Client: The target is an SCP2 domain-containing protein from Actinomycetes.

Target sequence: MQIPEFMSPDHVAQMNRLLADSVAVKKAAAAFGGTHSLTYRLDGAPSGVEYWTFEISPTGARFRLGPPATTPDATVSVDWTTMMRSARAEREGREVPAPDAQVSGDAAMMARLQEVVEIARTIATVDSRIPEV

Starting minibinder: SKKKEKELKKEIKKLKKLLKKIYKEKYGEEEGEKRYEKLVKKMDELKENGFSSDKIIAILMFGIILMLALYRK

Modelled complex:
Amino acid sequence: MQIPEFMSPDHVAQMNRLLADSVAVKKAAAAFGGTHSLTYRLDGAPSGVEYWTFEISPTGARFRLGPPATTPDATVSVDWTTMMRSARAEREGREVPAPDAQVSGDAAMMARLQEVVEIARTIATVDSRIPEV
Amino acid sequence: SKKKEKELKKEIKKLKKLLKKIYKEKYGEEEGEKRYEKLVKKMDELKENGFSSDKIIAILMFGIILMLALYRK
């Protein structure tokens, strides 16, 4: 299987298959309660604006690409090039500078959701290729 | 409001603890703590420069989301 580009449709699909099969993710999402989502809005992408959404419900969790269909609990806005350079630096063990990022919506809910995001990260272990920027 | 500000400080503390755990998992106990402490020092500098609690949360969550990029075979 070819290594997908980081957060491409193929990368997200592979991660979502792992999340759907994970008892740990299902338990964490159910214990959190309710239906919630967090969106990263990335400005300045080659395609214009890129969106990454993490969704949870009583039945599990998944990532979604494209403009959110419903208003997320919170949105983090950051520059796309900054995100890609930071991801590469982190992967390579280099220092990552603090980004110029903004939050809109329910910042407290967004912070609470990170506990489920972390569990999802440990399950959705899919190798990826970070775009050269 | 003091109540909203207190709630945000609580959530920031929890995010720092989560990020510390992630760094220790990724880099090992010693190197992970070293990297975590370096990030916290930078966050404290930003706070001294007047950055809001919302901005601090966004930066912490940026660090957490980048951990998706760390997996390699």

Consultant: All structures and effects on binding here are computed, not measured.

Client: The first round changes F to Q at binder position 62. What happens?

Consultant: F62, in the binder's third helix, lies against the target's V78, M83, S86 and P99. The mutation is predicted to be neutral, so the starting sequence remains the working design. Glutamine keeps the contacts with M83 and P99, and is perhaps long enough to cover part of the ring's footprint.

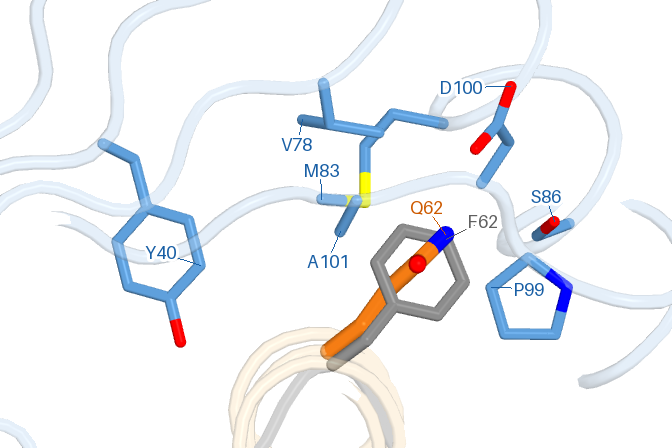
F to Q at position 62 near target V78, M83, S86 and P99, with the old side chain gray, the new one orange and target residues blue. Only one of the repeated predictions is pictured each time, with dashes for its possible hydrogen bonds; the text goes by what most predictions agree on, which may be fewer bonds.

Client: What about A to E at position 69?

Consultant: A69, late in helix 3, touches target F6 and A87, and its backbone hydrogen-bonds to target R91. Predicted binding is weaker with glutamate. The variant cannot be placed reliably on the target, but a larger, charged side chain probably fits poorly beside those nonpolar residues.

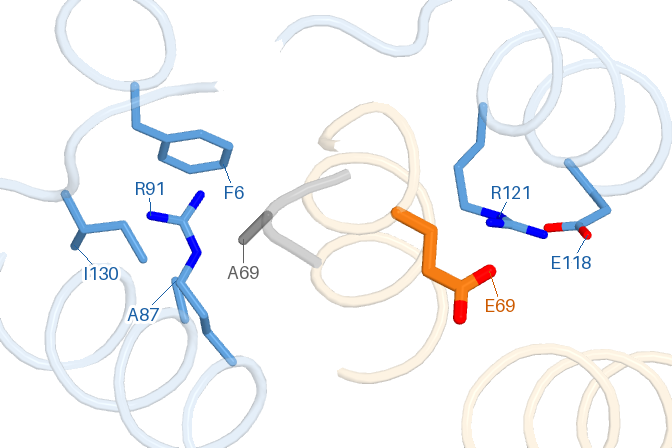
A to E at position 69, laid onto the working design's pose, near target F6, A87 and R91.

Client: And K to W at position 55?

Consultant: K55, early in helix 3, forms a salt bridge with target D100 and rests against target A101. This variant underperforms in silico. Its binding position is uncertain, though the loss of the charge pair is a plausible cause.

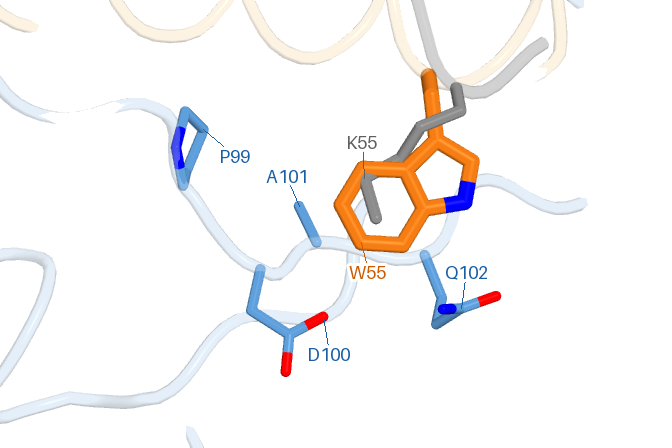
K to W at position 55, with target P99, D100, A101 and Q102.

Client: How does E to D at position 7 fare?

Consultant: E7, in helix 1, leans on target A108. The variant comes out level in the prediction and is not kept. The shorter aspartate makes no consistent contact with the target, which suggests that the contact with A108 contributes little.

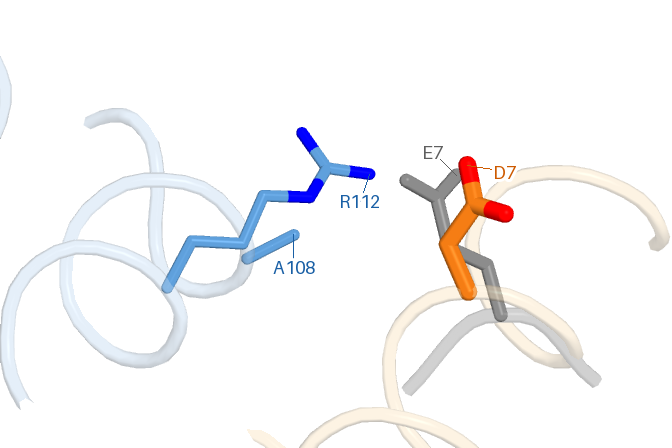
E to D at position 7, with target A108 and R112.

Client: What does I to R at position 57 do?

Consultant: I57, in helix 3, sits against target A111. The modelled interaction gets much weaker, and no dependable arrangement of the complex emerges. A long, charged arginine is probably hard to accommodate where a compact hydrophobic side chain meets the target's helix.

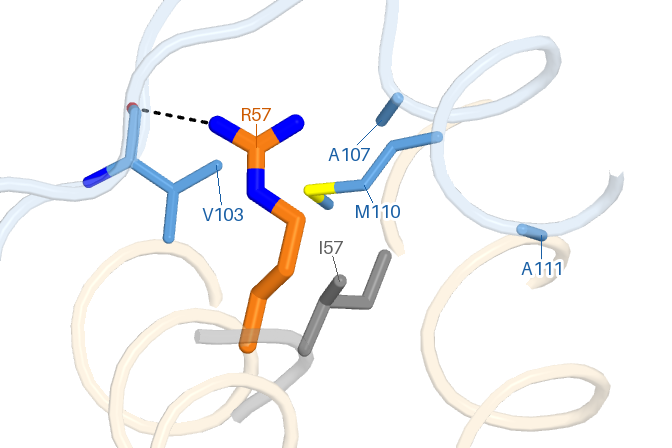
I to R at position 57, with target V103, A107, M110 and A111.

Client: And K to V at position 55?

Consultant: This replaces the lysine that pairs with target D100 and touches A101. Valine comes out behind in the prediction, with no trustworthy pose to inspect. Since a small and a large uncharged replacement both fall short, the missing positive charge is a likelier explanation than size.

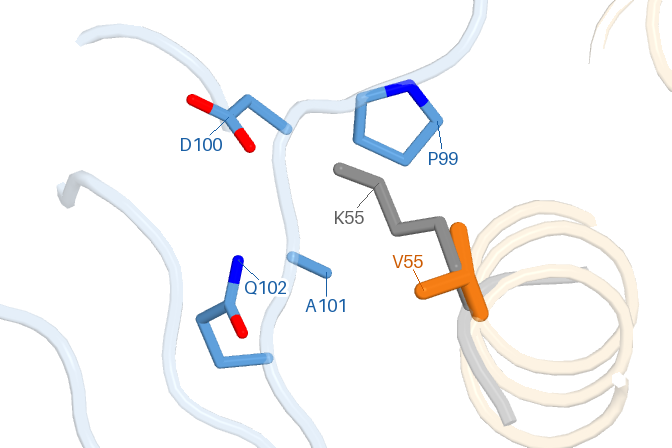
K to V at position 55, with target P99, D100, A101 and Q102.

Client: What about R to K at position 72?

Consultant: R72, in the binder's tail, touches target R91, bringing two positive charges together. Predicted binding is essentially unchanged, and arginine stays. Lysine only grazes target D127, so the original contact with R91 appears dispensable.

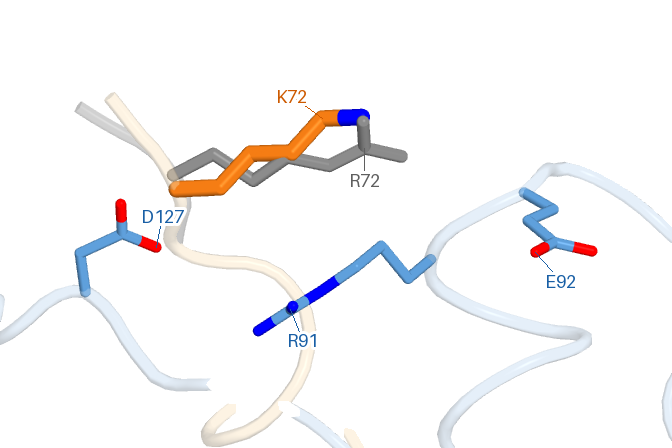
R to K at position 72, with target R91, E92 and D127.

Client: The next round is M to W at position 67.

Consultant: M67, in helix 3, contacts target E90 and R121. The variant performs about the same in silico and is not carried forward. Tryptophan keeps only R121. Nearby, binder L70 gains contacts with target A87 and I130, while binder L68 loses target F6, so gains and losses may cancel.

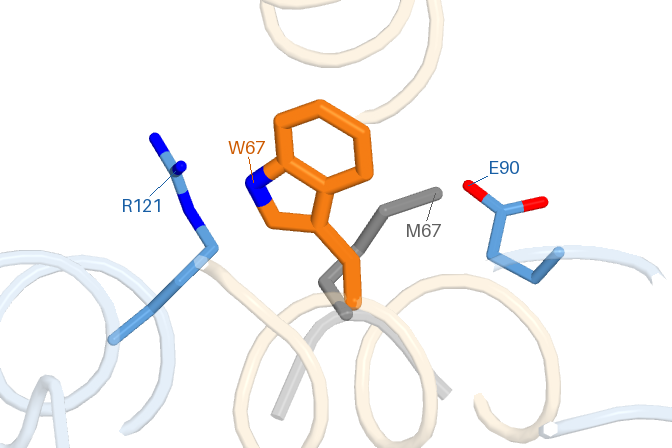
M to W at position 67, with target E90 and R121.

Client: How about L to H at position 15?

Consultant: L15, in helix 1, rests on target A111 and Q114. The mutation is predicted to be deleterious. The variant's placement is too uncertain to read contacts from, but a flat, polar ring may be a poor substitute for leucine's aliphatic shape.

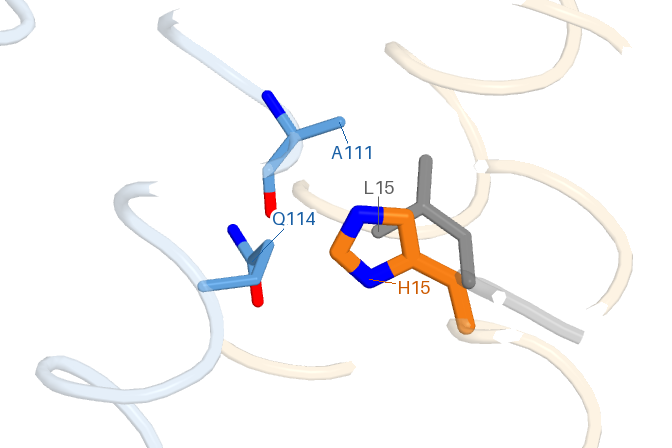
L to H at position 15, with target A111 and Q114.

Client: And I to V at position 22?

Consultant: I22, further along helix 1, lies against target E118. The modelled interaction holds steady, and isoleucine is retained. Valine, one carbon smaller, just brushes target E118 and R121, while binder R72 gains a salt bridge with target D127. A small trim that keeps the side chain nonpolar seems tolerable.

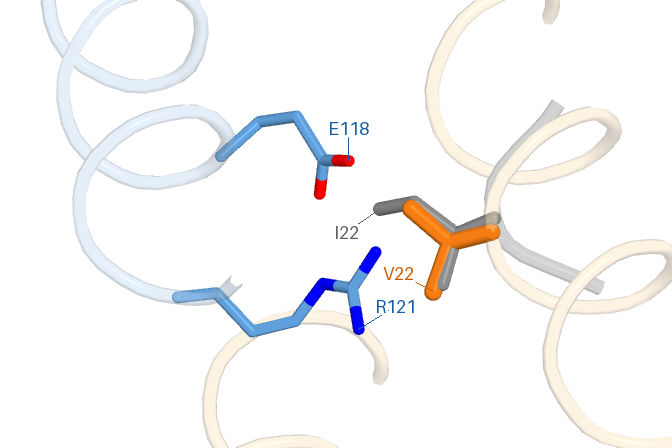
I to V at position 22, with target E118 and R121.

Client: What happens with A to Y at position 58?

Consultant: A58, in helix 3, meets target A101. Tyrosine underperforms in silico, and the prediction does not settle on a clear binding position. An alanine facing an alanine suggests a close approach, probably with too little room for the ring.

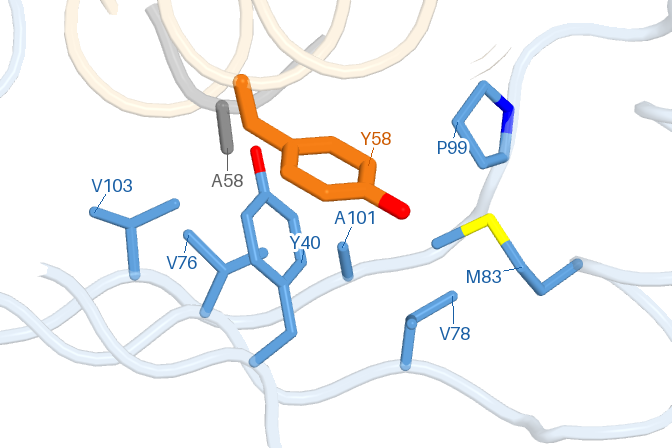
A to Y at position 58, with target Y40, V78, A101 and V103.

Client: And L to F at position 68?

Consultant: L68, in helix 3, touches target F6, F63 and R121. Predicted binding is much stronger, and this variant becomes the working design. Phenylalanine keeps target F63 and R121, gives up F6, and reaches M15, V117 and A120. The ring probably fills a largely hydrophobic pocket that leucine only partly occupies. Binder E7 and E11 also gain salt bridges with target R112.

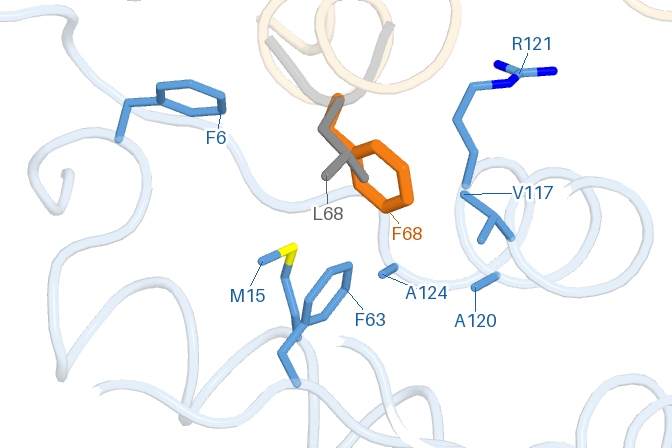
L to F at position 68, with target F6, M15, F63, V117, A120 and R121.

Client: With F68 in place, what does I to H at position 22 do?

Consultant: I22 still lies against target E118. Histidine comes out far behind in the prediction. It hydrogen-bonds to target E118 and R121, so the local contacts do not explain the result. Binder I57 loses its contacts with target M110 and A111, which may mean that the binder shifts at the expense of hydrophobic packing.

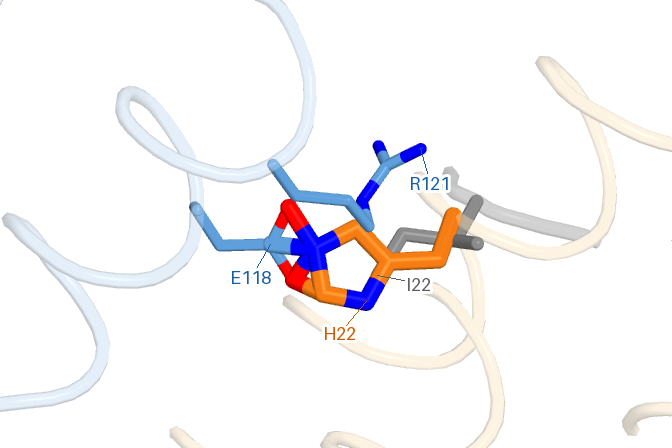
I to H at position 22, with target E118 and R121.

Client: What about L to W at position 15?

Consultant: The leucine here still contacts target A111 and Q114. The mutation is predicted to be strongly deleterious, leaving no reliable picture of the complex. Taken with the histidine result, this suggests that the site suits leucine's shape better than a rigid ring, whether polar or mostly hydrophobic.

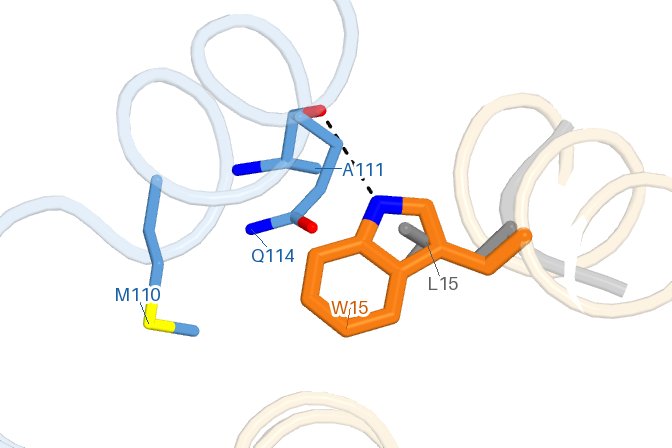
L to W at position 15, with target M110, A111 and Q114.

Client: How does L to S at position 66 fare?

Consultant: In the working design, L66 in helix 3 covers target S86, A87 and V96. Serine underperforms by a wide margin in silico. It keeps only S86, and the salt bridges from binder E7 and E11 to target R112, and from binder E25 to target R121, disappear. Lost hydrophobic cover and serine's lower helix propensity may both contribute, despite some new contacts elsewhere.

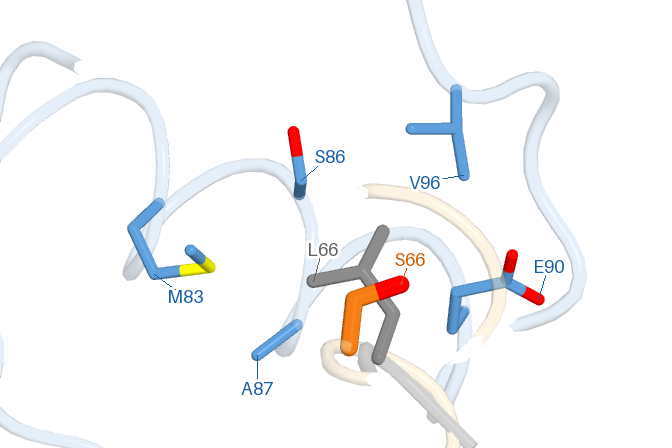
L to S at position 66, with target S86, A87 and V96.

Client: And M to T at position 61?

Consultant: M61, in helix 3, touches target L38, M110 and Q114, and its backbone hydrogen-bonds to target Y40. Threonine outperforms the working design in silico and is kept. It retains M110 and Q114, loses L38, and lies against Y40 without that hydrogen bond. Binder D54, K55 and A58 gain contacts with target A107, A101 and V103, respectively, while binder L70 loses target R91. The shorter side chain may let the start of the helix settle closer.

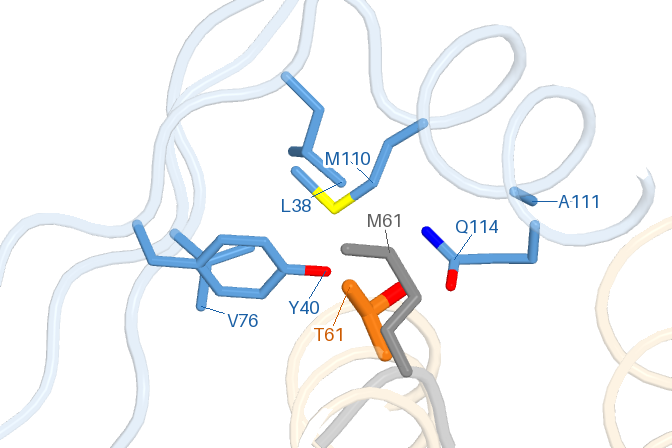
M to T at position 61, with target L38, Y40, M110 and Q114.

Client: Which design is best overall?

Consultant: The one carrying L to F at position 68 and M to T at position 61. Its predicted binding is much stronger than the starting design's, and its interface is modelled with confidence.

Final sequence: SKKKEKELKKEIKKLKKLLKKIYKEKYGEEEGEKRYEKLVKKMDELKENGFSSDKIIAILTFGIILMFALYRK

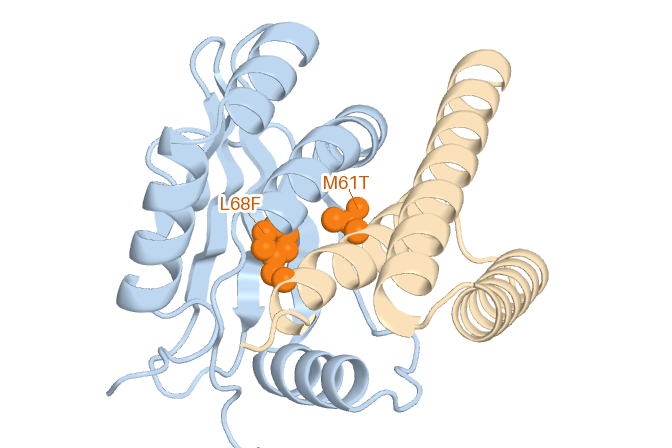
The whole final complex, with the target pale blue, the binder pale orange and the changed side chains, T61 and F68, as orange spheres.

Client: So what does this target want from a binder?

Consultant: The predictions favor a mostly hydrophobic helix 3, with each side chain sized to its site. Position 68 prefers phenylalanine to leucine among target M15, F63, V117 and A120, whereas position 61 prefers the smaller threonine to methionine. Between and around them, the predictions favor keeping hydrophobic I57 and L66, small A58 and A69, and the positive K55 opposite target D100.

Helix 1 supports this by laying aliphatic side chains along the target helix that carries A111, Q114 and E118: leucine at binder position 15, and isoleucine or valine at 22. Binder positions 7, 62, 67 and 72 each tolerate the one replacement tried in the starting design, so even a well-surrounded residue such as F62 need not be essential.

The changes to avoid, as modelled, are arginine at 57, glutamate at 69, rings at 15 or 58, a small polar residue at 66, and loss of the positive charge at 55. Histidine at 22 is also disfavored, even though it adds hydrogen bonds to the target.